The target is the immunity protein Imm1 from Prauserella.

Target sequence: MSTTLRAQPAYDVTTIPDADELLRIMDNVNRELARPPEAGVVWELYSGEDGEHVLVVGIRGDRGCLSWAEPSELQLPVNGLNVEPVEYFTWDGHQYDQDPGSEVPIETMHAAVREYVTTRQRPTCVQWVAAPP

Starting minibinder, 86 residues: REGRRLRARLDGSEAEVTAVEMPPPLRVYVKPPRGTFRVRVPLDRSDFAALARDAEVLSARSEDGEIVLELRPTSSRNVPVLVWLR

Predicted complex (target, then binder):
């Protein structure tokens, strides 16, 4: 618990002792990162060296975004709020649009991040569906 | 471990690549115009398979202590190409 997290576009959660510290960094970046109006900020979370999945998370106003990417499948929240793709940016300035159906209430994103940091598995606090082709 | 950034040349276009030596997948950020491009990853592996999202893997080979990937983007949206090396 002696290591202070820094802003990064992606995090290995096996090195993160406290999900709330990660969420605080994300909130700080969301407030400070210059970007187009109405655009969100997005990050990738992963678990160690196996590299078989990425949990994509983001913040846009009072919404978050979530997707679960594996080599052969992308999964999205069942009742995602956005009908259209939405513009998001990484902390280091790369555009990374989020799929239709990926946005959730911000509290759902927070819960998913807390669970993922703890379990390193696809969050069960979210119902998932395969993204359309 | 922290991510490592690389740059790639894309058929007359410049692409910025964020590479992480260990998980997560290699991320390749590609801007229009889009076409086939190469990425050189500083990993000395001779036995691997490359799998990608939002791109087709046209070739993947080991060359001079690097992995050389030839990729063709398949998404019309501004998203990275994600590449897994297994």
């Amino acid at each position: 618990m002696s290591t202070t997290l820094r802003a990064q576009p992606a995090y290995d959660v096996t090195t993160i002792p406290d999900a709330d510290e990660l969420l605080r960094i994300m909130d700080n970046v969301n407030r400070e990162l210059a970007r187009p109006p109405e655009a969100g900020v997005v990050w990738e979370l992963y678990s160690g060296e196996d590299g078989e999945h990425v949990l994509v998370v983001g913040i846009r106003g009072d919404r978050g975004c979530l997707s679960w990417a594996e080599p052969s499948e992308l999964q999205l929240p069942v009742n995602g709020l956005n009908v259209e793709p939405v513009e998001y940016f990484t902390w280091d300035g790369h555009q990374y649009d989020q799929d239709p159906g990926s946005e959730v209430p911000i509290e759902t994103m927070h819960a998913a991040v807390r669970e993922y940091v703890t379990t390193r598995q696809r969050p069960t606090c979210v119902q998932w569906v395969a993204a359309p082709p | 471990r922290e991510g490592r950034r690389l740059r790639a040349r894309l058929d007359g276009s410049e692409a910025e690549v964020t590479a992480v030596e260990m998980p997560p997948p290699l991320r390749v950020y590609v801007k229009p115009p889009r076409g086939t491009f190469r990425v050189r990853v500083p990993l000395d592996r001779s036995d691997f398979a490359a799998l990608a999202r939002d791109a087709e893997v046209l070739s993947a080979r080991s060359e001079d202590g690097e992995i050389v990937l030839e990729l063709r983007p398949t998404s019309s949206r501004n998203v990275p190409v994600l590449v897994w090396l297994r």

All structures and outcomes here are computed, so calling a mutation favorable or unfavorable reflects a prediction about the interface and not a measured affinity.

The first step, E16P/V20I/R53N, is predicted to be strongly deleterious. In the starting design, binder R53 rests against target L74, while E16 and V20, on the binder's second strand, make no lasting contact. The variant cannot be placed reliably on the target. A proline could disrupt the strand, and asparagine may be too short to replace R53, but the step does not separate these effects.

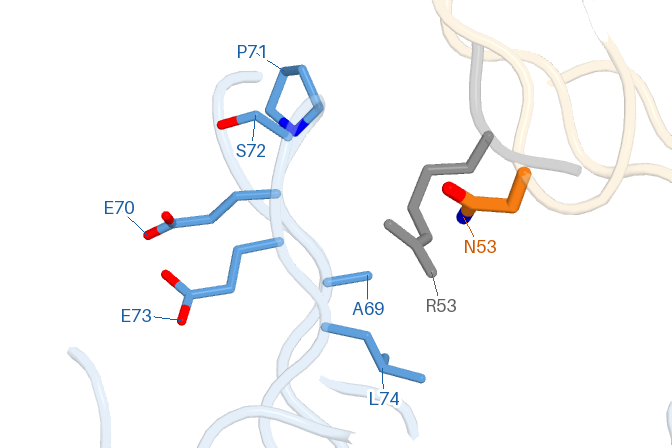
R53N, overlaid on the earlier pose, with the old side chain in gray, the new one in orange and target residues A69 to L74 in blue. Each close-up shows one of several predicted models, with close polar atoms joined by dashes; the text counts only contacts that most of the models share.

E16R, again made on the starting design, is computed to be unfavorable. Neither side chain at position 16 holds a contact, yet the binder shifts. Its R53 gains hydrogen bonds to target S67 and Y96, while its P23 leaves target Y46 and its N78 and V79 lose their hold on target D97. Local contacts do not explain the movement.

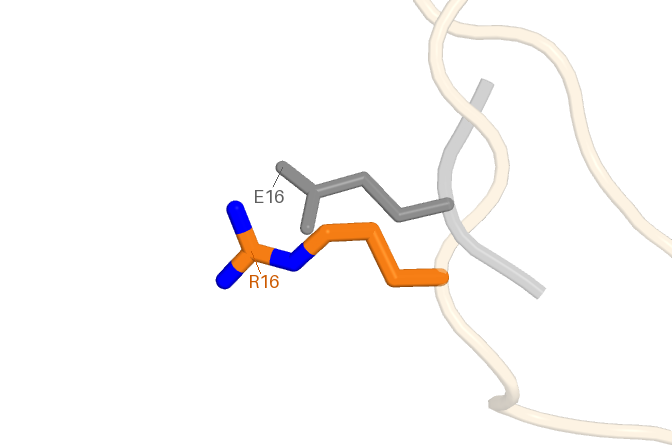
E16R, with the old binder overlaid on the new pose and no target residue near enough to draw.

V79L is predicted to be highly deleterious. Binder V79, on the eighth strand, lies against target D97, and with leucine no dependable binding mode emerges. Valine's branch near the backbone suits a strand, so even this conservative exchange may disturb the local shape.

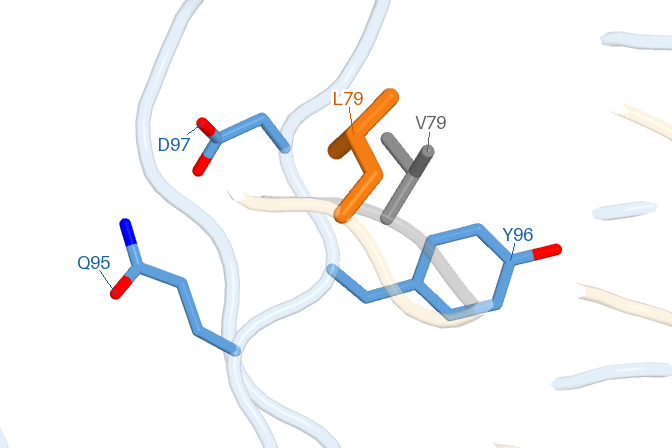
V79L, overlaid on the earlier pose beside target Q95, Y96 and D97.

The combination P24L/R27M/N78Q is computed to be very unfavorable. In the parent sequence, binder P24 grazes target Y46, binder R27 forms a salt bridge with target E44, and binder N78 touches target Q95 while pairing backbones with D97. The variant has no well-defined pose. Methionine cannot keep the salt bridge, which is one plausible cost, although either loop mutation could also contribute.

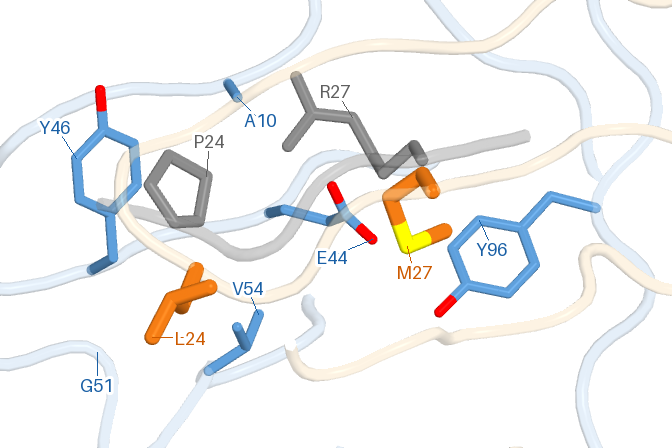
P24L and R27M, with target residues including E44, Y46 and G51.

G3R is predicted to be beneficial, and the variant becomes the parent sequence. Glycine in this binder loop has no stable contact, whereas arginine reaches target P9. Elsewhere, binder N78 adds a backbone hydrogen bond to target D97. The long side chain probably helps by extending the interface to a surface that glycine cannot reach.

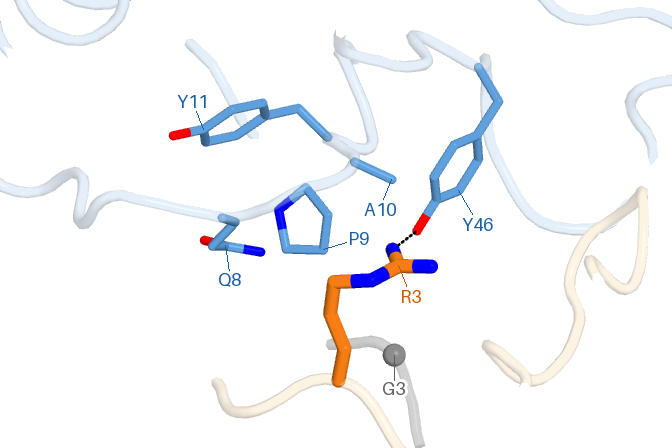
G3R near target Q8, P9, A10, Y11 and Y46.

On this new background, P23R is computed to be strongly unfavorable. Binder P23 sits in a loop against the ring of target Y46, and the arginine variant finds no convincing placement. Proline offers both a compact nonpolar surface and a constrained backbone, and this version of the loop may depend on either.

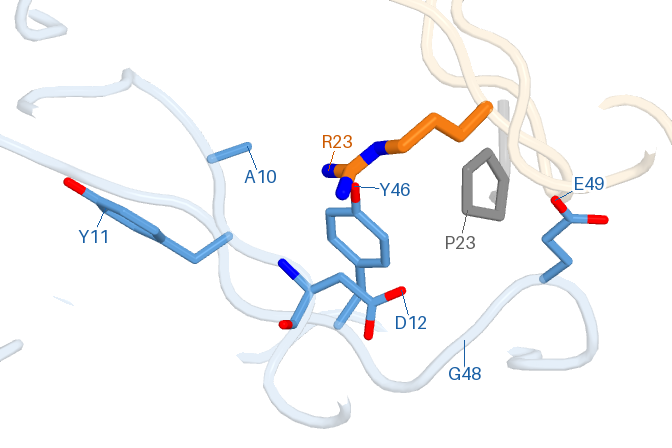
P23R, overlaid on the earlier pose near target D12, Y46 and E49.

P24L/P80G/R86N is predicted to be deleterious. Binder position 24 trades contacts with target E49 and G51 for one with Y46. Glycine at 80 only brushes target Y96, where proline was seated, and asparagine at 86 gives up the salt bridge to target E52. The binder also shifts, gaining contacts with target A69 and Y96 through its fifth strand but losing the salt bridges from its R5 and R77 to target D92 and D99. No single mutation can be blamed.

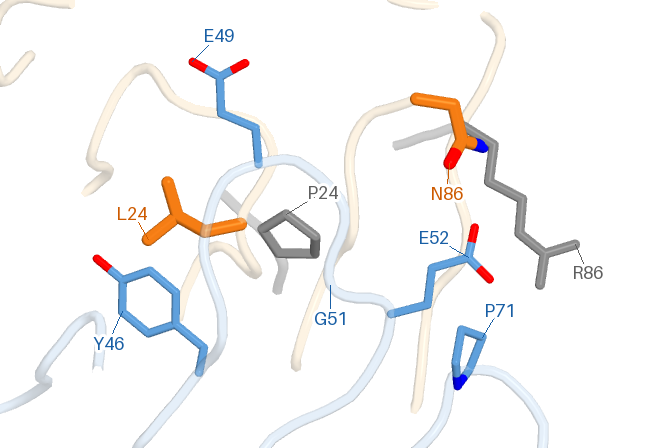
P24L and R86N, with target Y46, E49, G51, E52 and P71.

For Y29L/L51S/R77E, the computed result is very unfavorable. Each replaced binder residue has partners on the target: Y29 lies on T90 and H94, L51 meets P71, and R77 touches P85 and pairs with D99. The variant's position is uncertain. Smaller side chains at 29 and 51 could cost packing, and glutamate at 77 could be repelled by the nearby acid, but the effects are confounded.

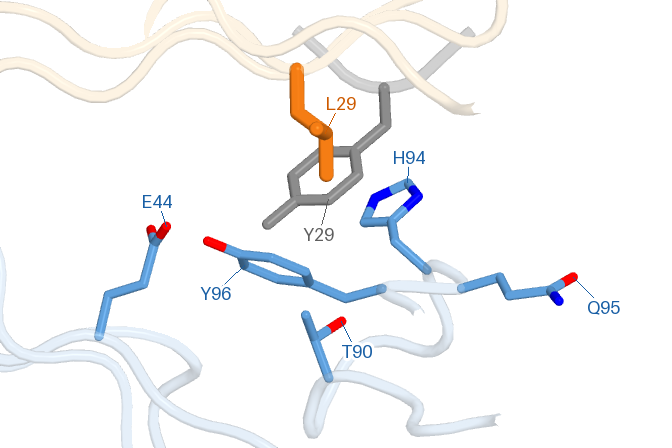
Y29L, overlaid on the earlier pose near target T90, H94 and Y96.

N78D is predicted to be severely deleterious. Binder N78 lies against target Q95 and is tied to target D97 by backbone hydrogen bonding, while the aspartate variant yields no reliable complex. The two side chains are almost the same size, so the likely problem is a negative charge placed beside D97.

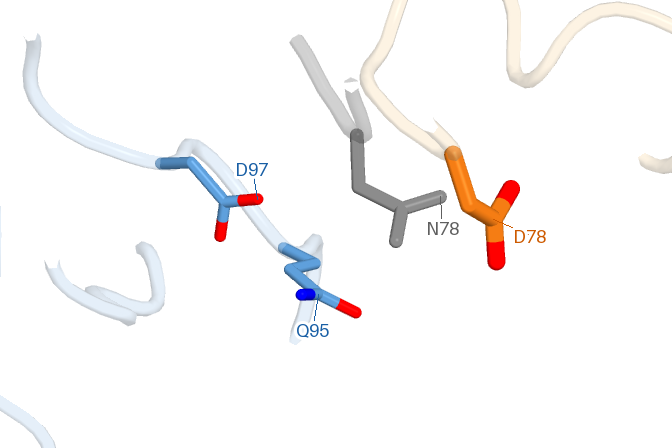
N78D, overlaid on the earlier pose beside target Q95 and D97.

R86G, at the binder's C terminus, is computed to be highly unfavorable. The arginine forms a salt bridge with target E52, and with glycine there is no trustworthy pose. Removing a long, positive side chain may weaken attraction to this acidic surface, though the result does not show that the particular bridge is essential.

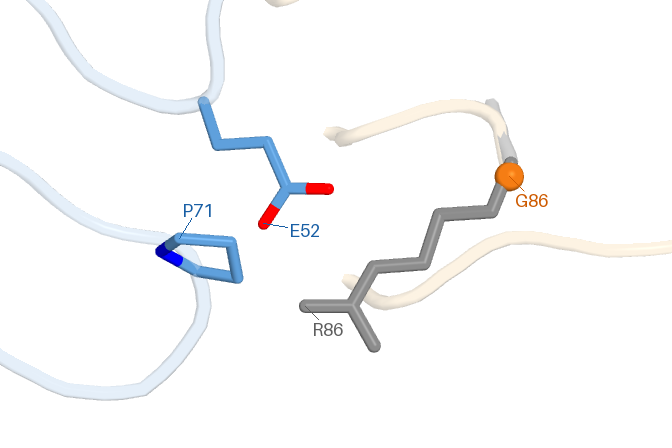
R86G beside target E52 and P71.

W84F is predicted to be neutral and is not carried forward. Binder W84, on the eighth strand, covers target E70 and P71; phenylalanine keeps these and also meets E52, H53 and A69. Binder R53 gains a salt bridge to target D99, while those from binder R5 and R86 to target D92 and E52 disappear. Either aromatic ring seems to fit, and the R86 bridge can evidently be lost when other contacts form.

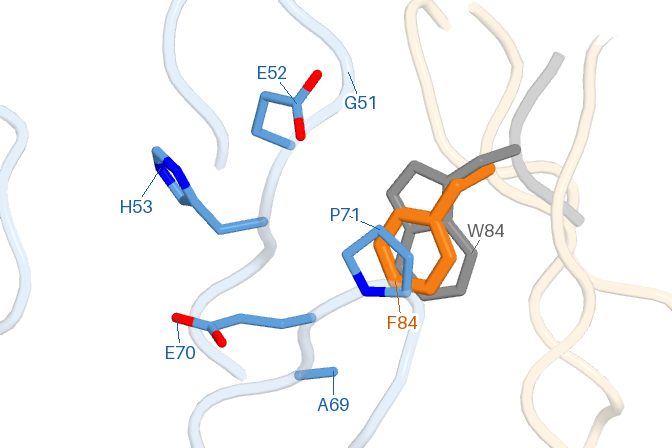
W84F among target G51, E52, H53, A69, E70 and P71.

R53W is computed to be strongly unfavorable. Arginine on the binder's fifth strand leans on target L74, and the tryptophan variant cannot be positioned with confidence. Although leucine is a nonpolar neighbor, the site may need a flexible, charged side chain more than a bulky ring.

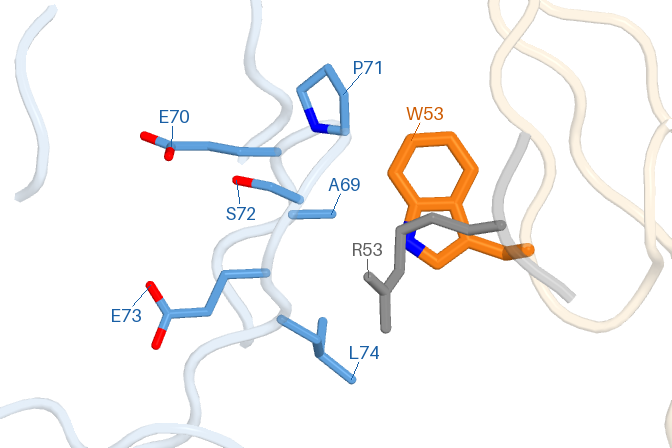
R53W, overlaid on the earlier pose alongside target A69 to L74.

P25F is predicted to be highly beneficial and joins G3R in the parent sequence. Proline on the binder's third strand contacts only target V54, whereas phenylalanine spans V54 and Y46. The pose adjusts, bringing binder M22, A49 and L51 against target A10, P71 and A69, respectively. Salt bridges to target D92 and D99 from binder R5 and R77 are lost, as is the backbone pairing of binder N78 with target D97. Better coverage of a nonpolar patch appears to outweigh these polar losses.

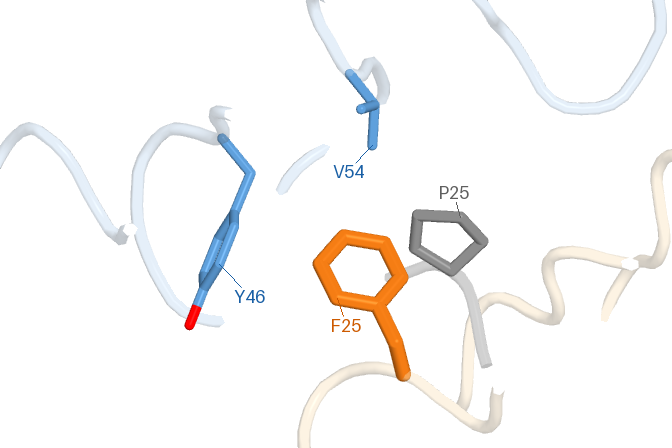
P25F beside target Y46 and V54.

V20I, now tested alone, is computed to be favorable and is kept. Valine on the binder's second strand only skims target H94, while isoleucine settles against it. The extra carbon probably closes a small gap while preserving the branching that suits a strand. The same mutation was part of the unfavorable first step, which shows how little a combined result says about each member.

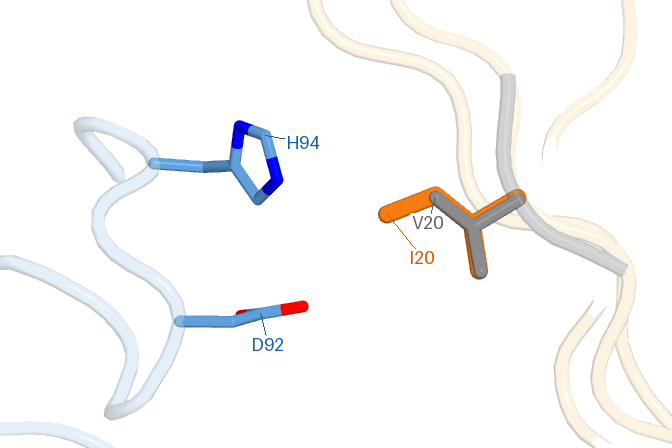
V20I near target D92 and H94.

R53H is predicted to be deleterious. In the current pose, binder R53 lies across target L74 and Y96, with a hydrogen bond to S67 and a salt bridge to D99. Histidine retains the packing but neither polar interaction. In addition, binder D54 comes close to the like-charged target D99, and binder I20 leaves target H94. Arginine's combination of reach and charge seems to matter, consistent with the asparagine and tryptophan variants.

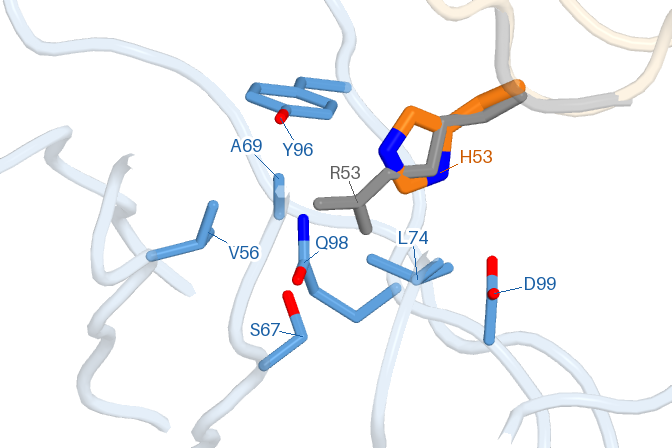
R53H among target S67, L74, Y96 and D99.

The step N78Y is computed to be unfavorable. Tyrosine still touches target Q95 but lacks the hydrogen bond that asparagine makes to its backbone, and a new bond from binder R53 to target Q98 does not make up the difference. Taken with N78D, this suggests that a small, neutral amide suits this loop position.

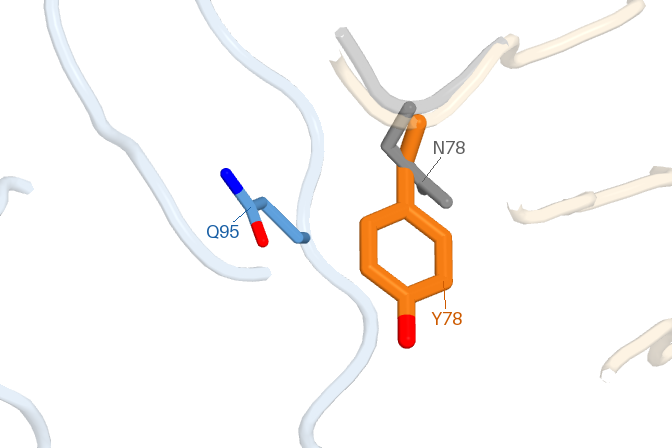
N78Y beside target Q95.

R77H is predicted to be strongly deleterious. Binder R77 rests on target P85; histidine instead forms a hydrogen bond with target D97, and the neighboring binder N78 loses its bond to the backbone of target Q95. These changes are modest for so large an effect. A long cationic side chain may simply be better matched to the acidic surroundings.

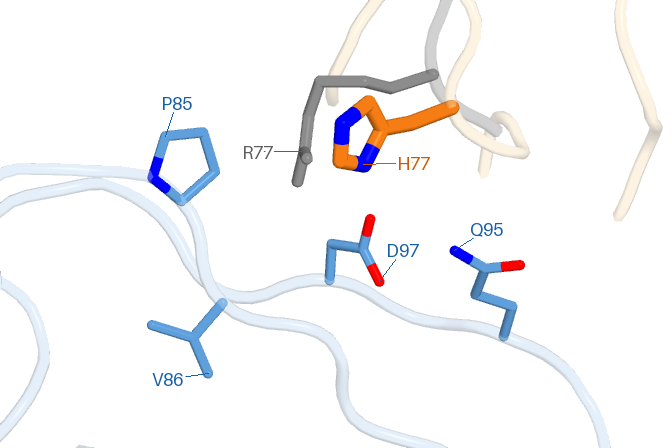
R77H near target P85, V86, Q95 and D97.

P80H is predicted to be neutral, so the parent sequence keeps its proline. Both rings lie against target Y96 from the binder's eighth strand, which may be why they are interchangeable. Binder N78 again loses its bond to the backbone of target Q95, so that loss alone is unlikely to explain the previous two steps.

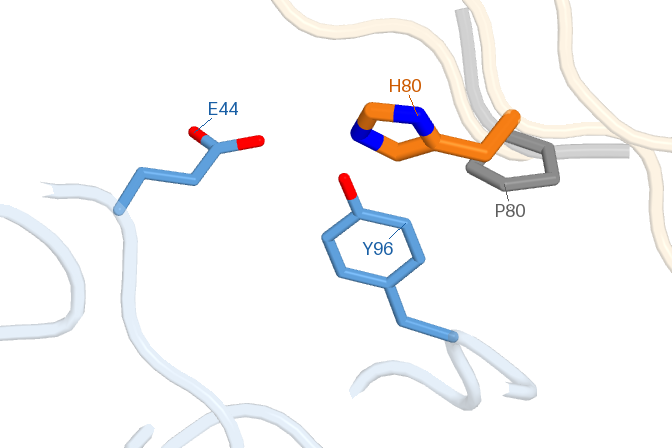
P80H with target E44 and Y96.

M22E/P23R/D47P is computed to be favorable, and all three mutations are kept. Binder M22 only grazes target P9 and A10, whereas glutamate lies against target Y46 and forms a hydrogen bond with it. Position 23 has marginal contact with Y46 before and after, and position 47 has no steady partner in either form. Binder R1 gains a salt bridge to target D12, and binder P24 and F25 reach target G51, while binder I20 and W84 lose contact with target H94 and E52, respectively. E22 makes the clearest new interaction, but its contribution is not isolated. P23R, strongly unfavorable earlier, may be tolerated because F25 now covers Y46, or because of the accompanying mutations.

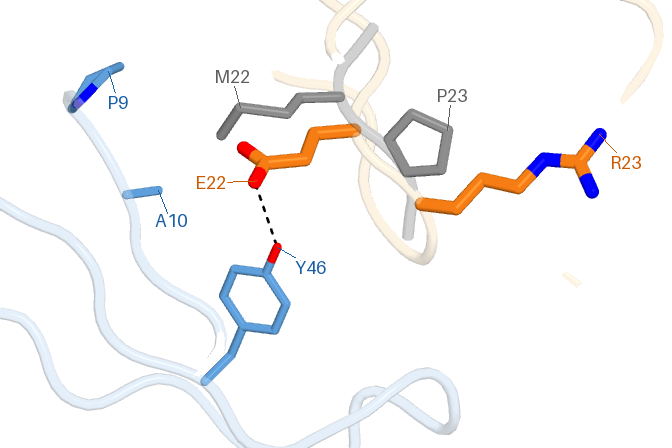
M22E and P23R near target P9, A10 and Y46.

The best design overall carries G3R/V20I/M22E/P23R/P25F/D47P. It is computed to be far more favorable than the starting design, and its interface is predicted with confidence.

Final sequence: RERRRLRARLDGSEAEVTAIEERPFLRVYVKPPRGTFRVRVPLDRSPFAALARDAEVLSARSEDGEIVLELRPTSSRNVPVLVWLR

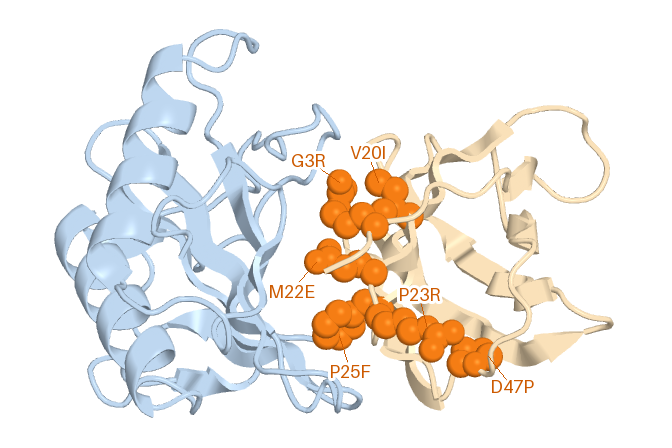
The whole final complex, with the target in pale blue, the binder in pale orange and the side chains that differ from the start as orange spheres.

The predictions favor a binder that covers Imm1's exposed nonpolar and aromatic side chains and meets the surrounding acids with arginines. The clearest gain from a single mutation comes from phenylalanine at binder position 25, over target Y46 and V54, a patch also lined by binder R1, E22, P24 and L82. An aromatic ring at 84, either tryptophan or phenylalanine, suits target A69 to P71, with binder F48, A49 and L51 packing nearby. Proline or histidine at 80 serves against target Y96, and binder Y29 covers target T90 and H94, although it is never varied alone. Isoleucine at 20 is favored when introduced, even though its contact with H94 does not persist.

Among the polar positions, the models prefer arginine at 53, where it spans target S67, L74, Y96 and D99; at 77, beside target P85 and D97; and at 3, against target P9 and D92. Binder R27 pairs with target E44 in both the starting and final complexes, and asparagine is the preferred residue tried at 78, next to target Q95. Valine at 79, arginine at 86 and glutamate at 16 are also worth keeping, although the final contacts do not show why. The predictions argue against replacing the arginines at 53 and 77 with shorter or ring-shaped side chains, placing an acid or a large ring at 78, and reducing position 86 to glycine.